A tryptophan sits among the aromatic and aliphatic side chains that line this site on the target, an AraC effector-binding domain-containing protein from Actinomycetes. Its partner here is a 66-residue minibinder. All structures and binding effects are computed rather than measured, so they may be mistaken.

Target sequence: MSYQVSIEQVQACRTAVVAATTSWAQFPALWGTLLGEVWASVRAAGAASGCRTVMLYHDDVPNVEVGVALREACPLTGRVVPSVLPAGLVATTVHRGPYAALAAAHQAVLDHCSAGGLRPAGPRWEIYGDHRDDPADLETEIYWLLSAPEDRGAVSAAAAMSNRSVT

Starting binder: MSNKERFEEFYKKYSGKFIVPPFIKEDKREEVLLKKWKKQGGNPEKVIKILEEEDKNLIDYFSGRR

Predicted complex (target, then binder):
């Protein structure tokens, strides 16, 4: 499968999540419960319409955030908390196809970064498109946060918070 | 029991048991499951099998992570 990988500046995206530390062996059994809690909280706030499911992996443990991208801030309940998908420079692609093949999309992003001398910072995330009857038509956006190429301390939080349309 | 009532019982029992339908935007989940229900002639076992296959697709992805 061939992927077009882009380097983009993105804004922080507000989320509602449950954060967890887990293992790759345990996460599939945990995932559905966590997402269900998030949807219940966001629905109770009247904010569920138009939200997209997201998964943020902070590292390879993994420390994860399971939830939804919010269109607006809303009150949250239980262990559901506000969070963000990070602002910054990202390597990104769209996987068109079954979820079982998502690993190839992540590898294509990593290969692009390696070939271009770009260093992943650690965090990466997935934003899932609408359900499709044919798994070949599914779309999943893949993002990998990149380390700043020069001096990240001098660029400051303001640059990391830049609007995507302001470059 | 009507086909509509049978779907409503199916939805109440199963809509939270599968990973992939929760990926569907919350306000579209019932609509998507009803479409699958109608395509399968109101046969819950056939719909469950489809949903299990969709979940397996994602579970296989997570299981392949290292």
């Amino acid at each position: 499968m061939s992927y077009q990988v882009s380097i983009e500046q993105v804004q922080a995206c507000r989320t509602a999540v449950v954060a967890a530390t887990t293992s790759w062996a345990q996460f599939p059994a945990l995932w559905g419960t966590l997402l269900g809690e998030v949807w219940a909280s966001v629905r109770a706030a009247g904010a569920a319409s138009g939200c997209r499911t997201v998964m943020l992996y902070h590292d390879d443990v993994p420390n994860v955030e399971v939830g939804v991208a919010l269109r607006e801030a809303c009150p949250l309940t239980g262990r559901v908390v506000p969070s963000v998908l990070p602002a910054g420079l990202v390597a990104t692609t769209v996987h068109r196809g079954p979820y079982a093949a998502l690993a190839a999309a992540h590898q294509a992003v990593l290969d692009h970064c390696s070939a271009g001398g770009l260093r992943p910072a650690g965090p990466r995330w997935e934003i899932y498109g609408d359900h499709r009857d044919d798994p070949a038509d599914l779309e999943t956006e893949i993002y990998w946060l990149l380390s700043a190429p020069e001096d990240r301390g001098a660029v400051s939080a303001a640059a990391a918070m830049s609007n995507r349309s302001v470059t | 029991m009507s086909n509509k009532e049978r779907f409503e019982e199916f939805y109440k029992k199963y809509s939270g048991k599968f990973i992939v339908p929760p990926f569907i935007k919350e306000d579209k989940r019932e609509e998507v499951l009803l479409k699958k229900w109608k395509k399968q002639g109101g046969n819950p076992e056939k719909v469950i099998k489809i949903l299990e296959e969709e979940d397996k697709n994602l579970i296989d992805y997570f299981s392949g992570r290292r």

That tryptophan, Trp31, meets Ile19 and Phe23 from the binder's helix 2 and Phe62 from its helix 4, while binder helix 3 makes more polar contacts. Every mutation is made in the binder, and each mutant is built on and compared with the baseline, the best design so far.

## Mutant 1

What happens on changing glutamate 26 to aspartate and aspartate 27 to valine?

Prediction: Computed binding goes down. In baseline helix 3, Glu26 forms a salt bridge with target Arg43, and Asp27 hydrogen-bonds to target Ser49. One acid is shortened and the other removed, but the mutant cannot be placed reliably, so the cause is uncertain.

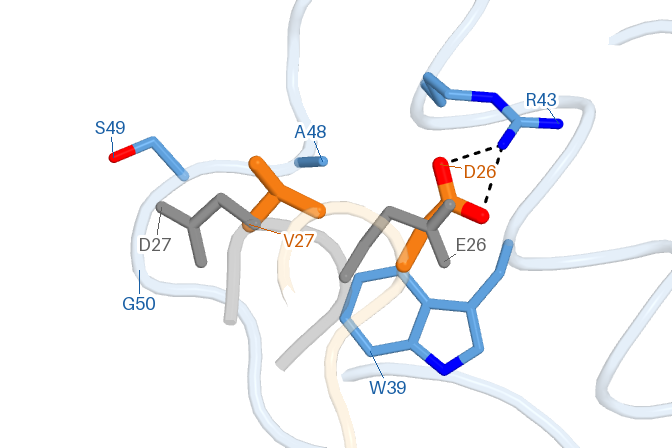
Glutamate 26 to aspartate and aspartate 27 to valine, with old side chains gray, new ones orange, and target residues including Arg43 and Ser49 blue. Each close-up shows one of several predicted models, with close polar atoms joined by dashes; the text goes by what most predictions agree on, which may be fewer bonds.

## Mutant 2

How about lysine 25 to glutamate with glutamate 54 to serine?

Prediction: The pair is expected to reduce affinity, and no dependable pose emerges. The binder's loop residue Lys25 pairs with target Asp130, so reversing its charge may cause repulsion. In helix 4, serine may be too short to keep Glu54's hydrogen bond to target His131.

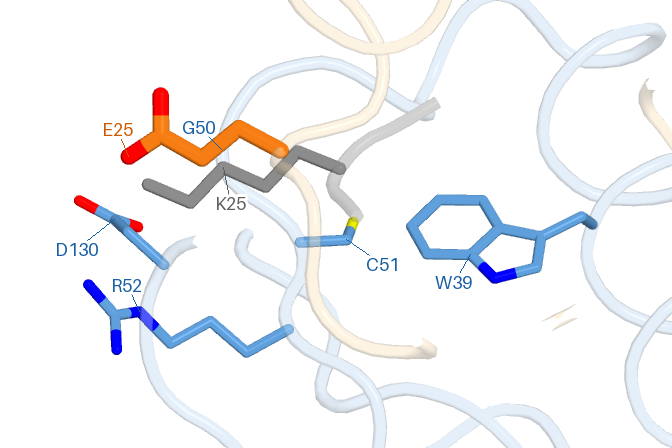
Lysine 25 to glutamate, near target Arg52 and Asp130.

## Mutant 3

What follows from proline 22 to tryptophan and phenylalanine 62 to isoleucine?

Prediction: Computed binding is about the same, and the baseline stays. Binder Trp22 adds packing against target Gly36 and Trp39, while Ile62 keeps target Phe27, Pro28 and Trp31 but loses Met55. A gain and a loss may cancel.

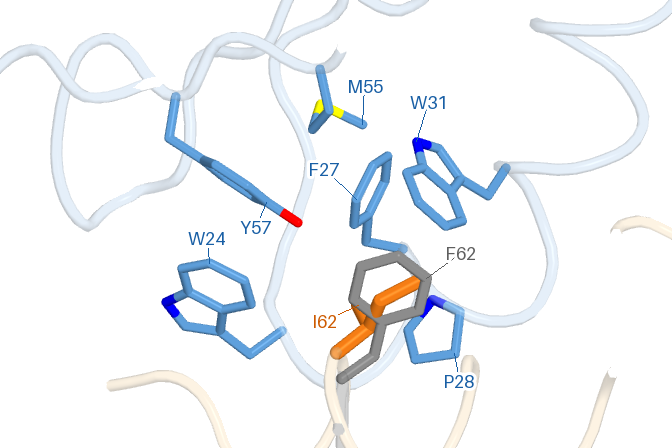
Phenylalanine 62 to isoleucine, beside target Phe27, Pro28, Trp31 and Met55.

## Mutant 4

What comes of phenylalanine 23 to tyrosine and glutamate 54 to isoleucine?

Prediction: This mutant is predicted to bind more weakly, and its placement is uncertain. Binder Phe23 nestles among target Trp31, Leu35, Thr53, Tyr99 and Tyr128, where an added hydroxyl may fit poorly. Isoleucine also cannot replace Glu54's hydrogen bond to target His131.

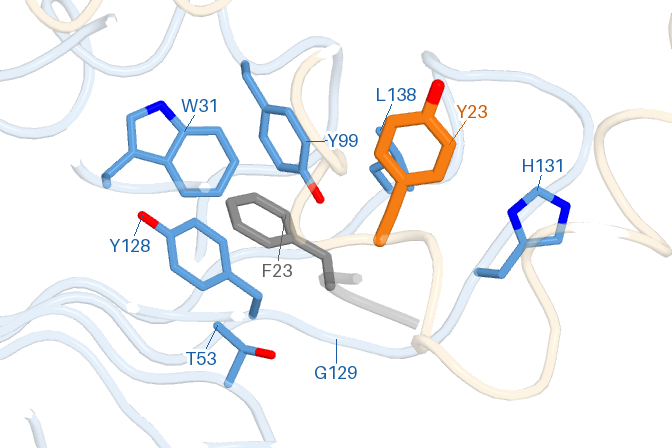
Phenylalanine 23 to tyrosine, among target Trp31, Thr53, Tyr99 and Tyr128.

## Mutant 5

What about valine 32 to asparagine plus arginine 65 to isoleucine?

Prediction: These mutations are predicted to weaken binding. In the baseline, Val32 of helix 3 rests on target His131, and Arg65 of helix 4 on target Trp24. Either contact may suffer, but there is no trustworthy model of the new complex to check.

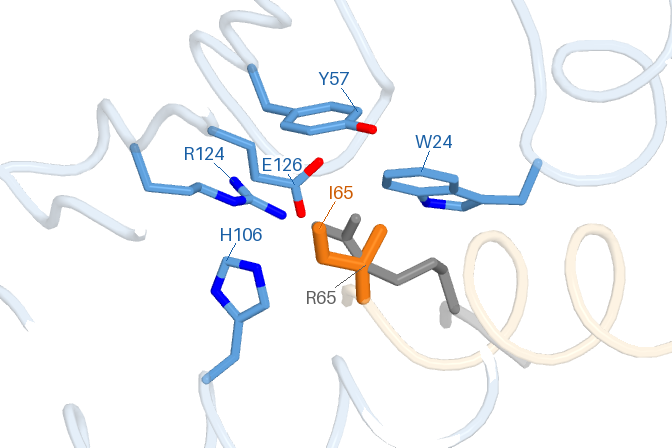
Arginine 65 to isoleucine, near target Trp24 and Arg124.

## Mutant 6

How do glutamate 26 to glutamine and arginine 65 to tryptophan fare?

Prediction: Computed binding falls, with no clear pose. Neutral glutamine cannot keep binder Glu26's salt bridge to target Arg43, though a bulky ring near target Trp24 could also be responsible.

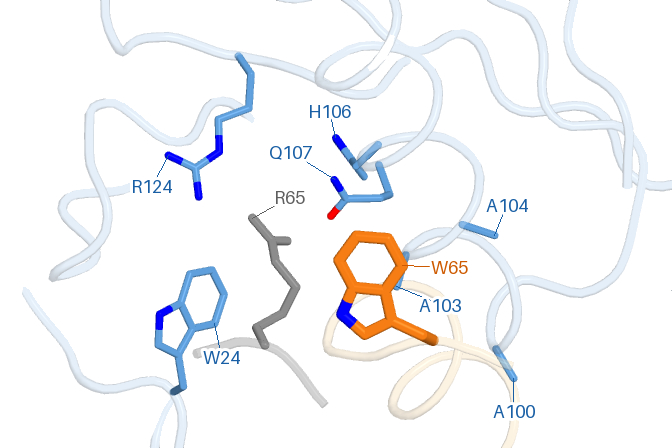
Arginine 65 to tryptophan, laid onto the baseline pose near target Trp24, His106 and Arg124.

## Mutant 7

What is the effect of valine 20 to phenylalanine and lysine 36 to glutamine?

Prediction: Affinity is expected to drop. Binder Val20 only grazes target His131, while binder Lys36 hydrogen-bonds to it. Crowding or a lost bond could explain the result, but the mutant's position is unresolved.

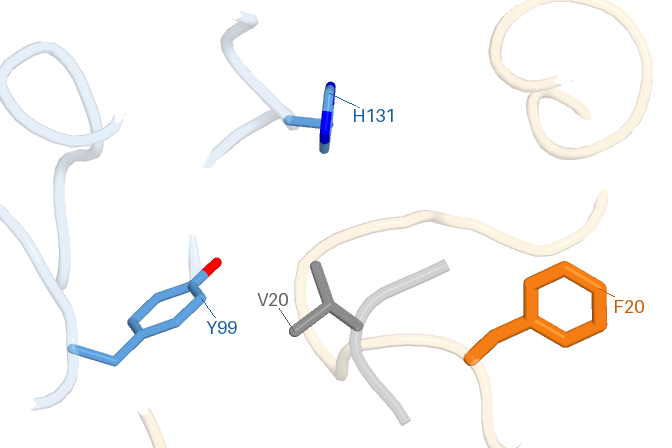
Valine 20 to phenylalanine, laid onto the baseline pose beside target Tyr99 and His131.

## Mutant 8

What if helix 4 changes leucine 58 to valine and tyrosine 61 to leucine?

Prediction: Weaker binding is predicted, without a reliable pose. Binder Tyr61 hydrogen-bonds to target His106 and Glu126, which a leucine side chain cannot do. Shortening binder Leu58 may also loosen its contact with target Tyr99.

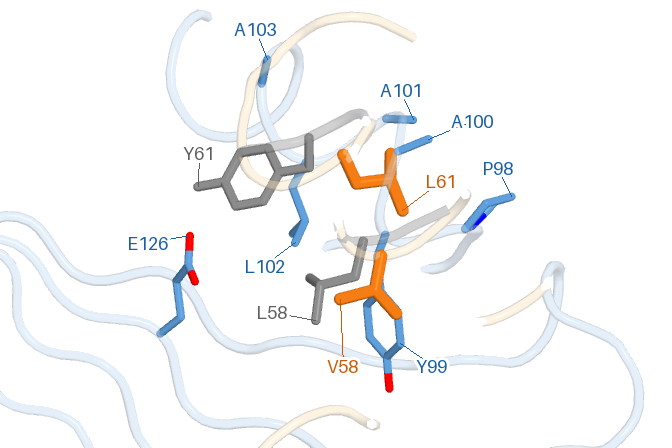
Tyrosine 61 to leucine and leucine 58 to valine, laid onto the baseline pose near target Tyr99, Leu102 and Glu126.

## Mutant 9

What happens with proline 22 to leucine and phenylalanine 23 to isoleucine?

Prediction: Computed binding goes up sharply, and this becomes the baseline. Binder Leu22 keeps target Leu35 and adds Gly32. Binder Ile23 stays against target Trp31, Tyr99 and Tyr128 and gains a backbone hydrogen bond to Thr53. The aliphatic pair may seat helix 2 better, outweighing lost hydrogen bonds to target Ser49 and His131, but neither mutation can be credited alone.

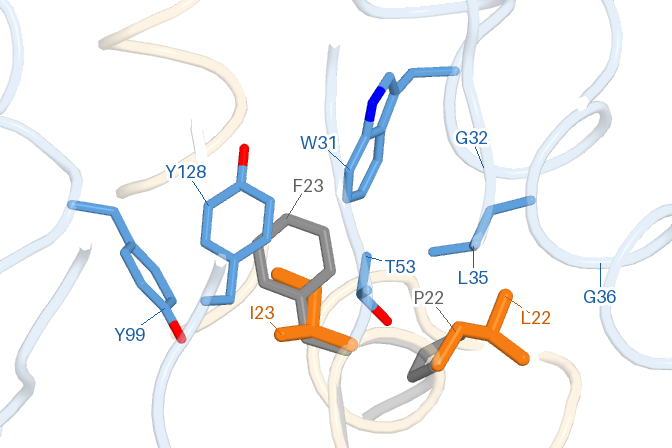
Phenylalanine 23 to isoleucine and proline 22 to leucine, among target Trp31, Gly32, Leu35 and Thr53.

## Mutant 10

How about aspartate 27 to glutamate with lysine 36 to methionine?

Prediction: The mutant is predicted to bind much more tightly, and both mutations are carried forward. Binder Asp27 only brushes a target loop, whereas Glu27 lies against that loop's Ser49 and hydrogen-bonds to its Gly50 backbone, probably thanks to the extra carbon. Binder Met36 gives up the hydrogen bond to target His131, and binder Ile59 gains contact with target Pro28. Each mutation's share is unknown.

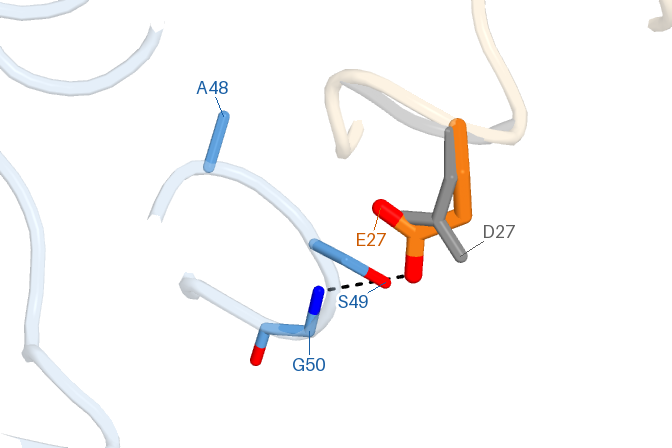
Aspartate 27 to glutamate, beside target Ala48, Ser49 and Gly50.

## Mutant 11

What follows from isoleucine 24 to threonine and asparagine 57 to serine?

Prediction: Expected affinity hardly moves, so neither is kept. In the binder's loop, Thr24 loses most of isoleucine's contact with target His131. Binder Ser57 trades packing on target Ala100 for hydrogen bonds to the backbone of Tyr99 and Ala100, which may compensate.

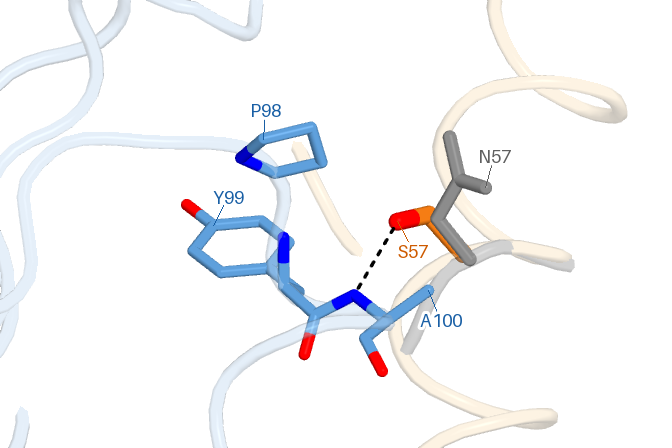
Asparagine 57 to serine, beside target Pro98, Tyr99 and Ala100.

## Mutant 12

What comes of isoleucine 23 to phenylalanine and isoleucine 24 to glutamine?

Prediction: Computed binding goes down steeply. Binder Phe23 reaches target Leu35 but loses the backbone hydrogen bond to Thr53, which binder Leu22 now makes. Binder Gln24 adds a bond to the backbone of target His131. These contacts do not readily explain so large a drop.

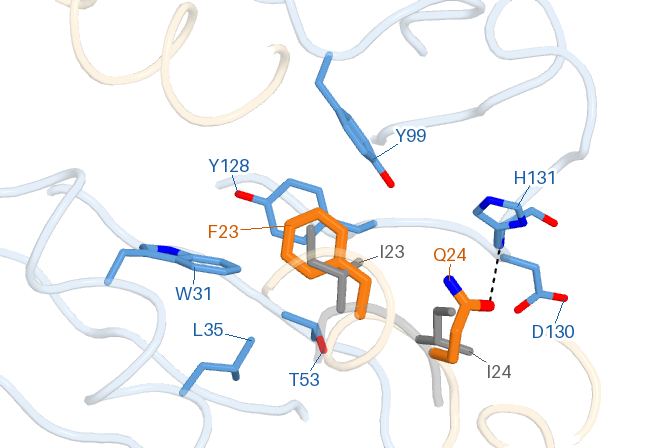
Isoleucine 23 to phenylalanine and isoleucine 24 to glutamine, near target Trp31, Thr53 and His131.

## Mutant 13

What about arginine 65 to methionine and arginine 66 to aspartate?

Prediction: Computed binding is essentially unchanged, and the baseline stands. Binder Met65 removes a positive charge near target Arg124 and adds contact with Tyr57, while the binder's terminal Asp66 settles against target Trp24. The added contacts bring no evident benefit.

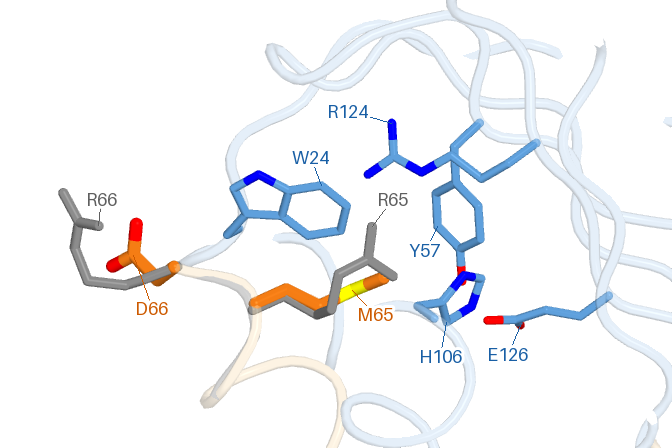
Arginine 65 to methionine and arginine 66 to aspartate, near target Trp24, Tyr57 and Arg124.

## Mutant 14

How do isoleucine 23 to histidine and arginine 29 to valine fare?

Prediction: They are expected to reduce affinity greatly. Binder His23 hydrogen-bonds to target Tyr99 but loses Trp31, suggesting that a polar bond is a poor substitute for nonpolar packing here. In helix 3, Val29 removes a like charge near target Arg43 but makes no lasting contact.

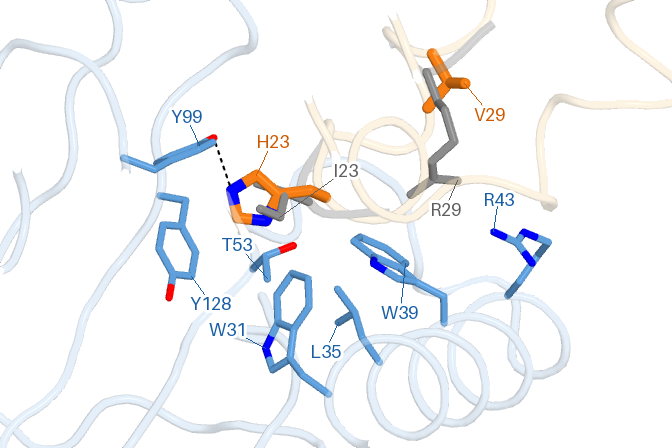
Isoleucine 23 to histidine and arginine 29 to valine, with target Trp31, Arg43 and Tyr99.

## Mutant 15

What is the effect of glutamate 27 to threonine and phenylalanine 62 to methionine?

Prediction: The pair is predicted to weaken binding considerably. The shorter binder Thr27 still touches target Ser49 but loses the bond to Gly50. Binder Met62 stays in the target's aromatic cluster but no longer meets Trp24. Either loss could matter.

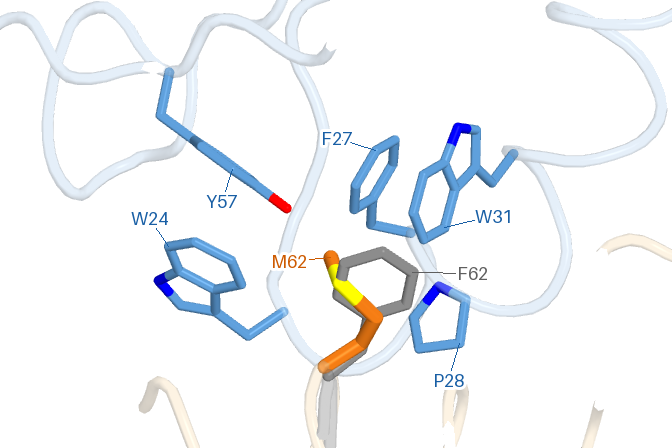
Phenylalanine 62 to methionine, among target Trp24, Phe27, Trp31 and Tyr57.

## Mutant 16

What happens with isoleucine 23 to threonine and arginine 29 to glutamine?

Prediction: This mutant is predicted to bind far more weakly. Like histidine, binder Thr23 bonds to target Tyr99 and loses Trp31, while binder Gln29 scarcely reaches the target. Polarity at 23 again looks costly, although both mutants also remove binder Arg29.

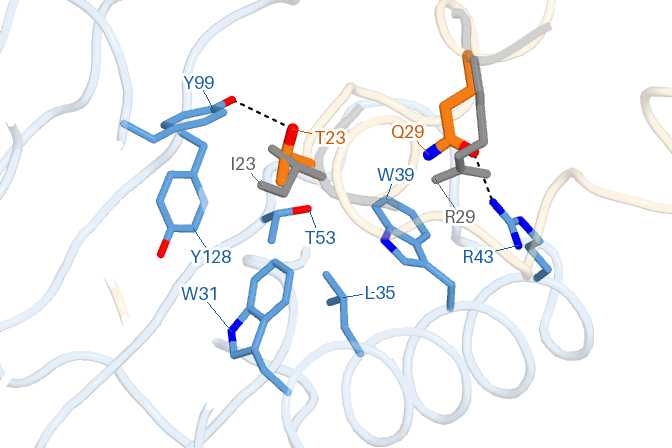
Isoleucine 23 to threonine and arginine 29 to glutamine, with target Trp31, Arg43 and Tyr99.

## Mutant 17

How about leucine 22 to tyrosine with lysine 39 to isoleucine?

Prediction: Computed binding drops markedly. Binder Tyr22 loses contact with target Gly32, and the backbone bond to target Thr53 shifts from binder position 23 to 22, as in mutant 12. The ring may reseat helix 2, though removing binder Lys39, loosely near target Asp133, could contribute.

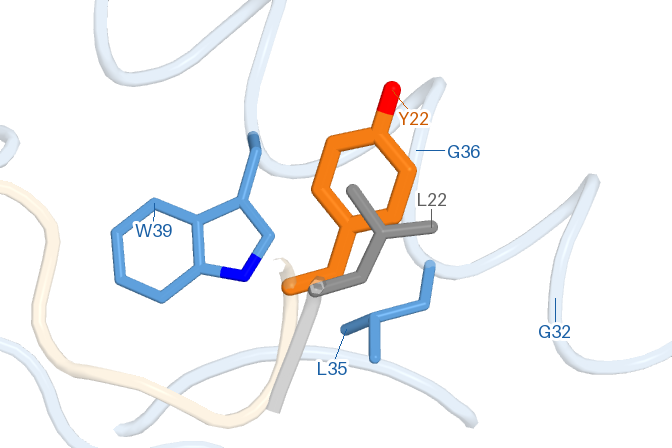
Leucine 22 to tyrosine, beside target Gly32, Leu35, Gly36 and Trp39.

## Mutant 18

What follows from lysine 25 to glutamine and glutamate 26 to aspartate?

Prediction: Expected affinity holds about level, and the baseline remains. Binder position 25 stays at the fringe of the interface, while Asp26 keeps the salt bridge to target Arg43. The shorter acid seems tolerated here, so the loss in mutant 1 may reflect its other mutation or its different baseline.

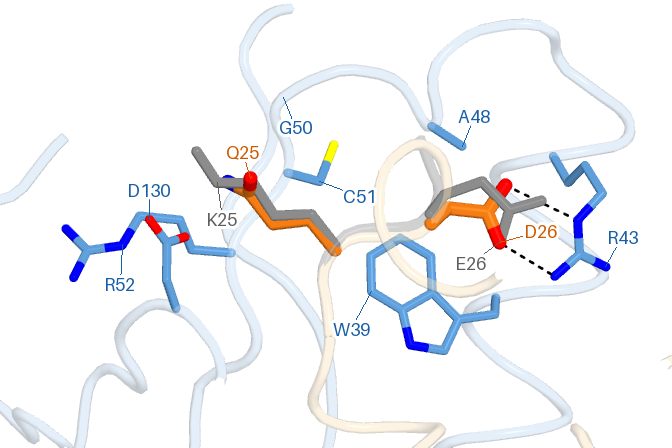
Glutamate 26 to aspartate and lysine 25 to glutamine, near target Trp39, Arg43 and Asp130.

## What the target wants

The best design by predicted binding is mutant 10, far ahead of the start. It carries proline 22 to leucine, phenylalanine 23 to isoleucine, aspartate 27 to glutamate and lysine 36 to methionine.

Final binder: MSNKERFEEFYKKYSGKFIVPLIIKEEKREEVLLKMWKKQGGNPEKVIKILEEEDKNLIDYFSGRR

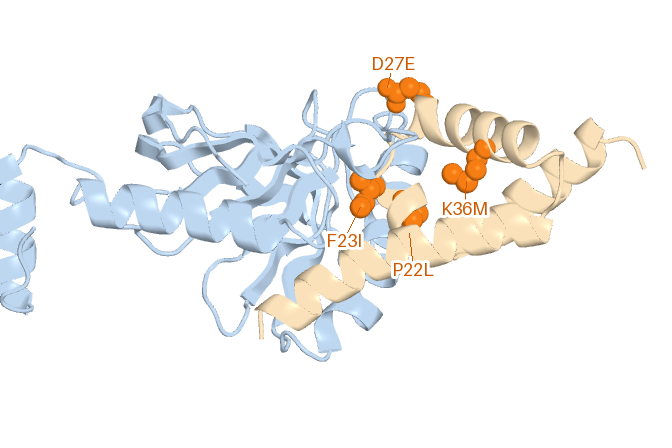
The final complex, with the target pale blue, the binder pale orange and side chains that differ from the start as orange spheres.

Because mutations come in pairs, preferences at single positions are inferences. The predictions favor aliphatic side chains in binder helix 2: leucine at 22, against target Gly32, Leu35, Gly36 and Trp39, and isoleucine at 23, among target Trp31, Tyr99 and Tyr128 with its backbone bonded to Thr53.

In helix 3 they favor an acid at 26, facing target Arg43, and glutamate at 27, long enough to reach target Gly50. In helix 4 they favor keeping Tyr61 for its hydrogen bonds to target His106 and Glu126, with Leu58 and Phe62 covering target Trp31.

The predictions argue against polar or aromatic residues at binder position 23, tyrosine in place of Leu22, and short branched residues at 27. They also suggest that a new hydrogen bond is not worth giving up packing against target Trp31.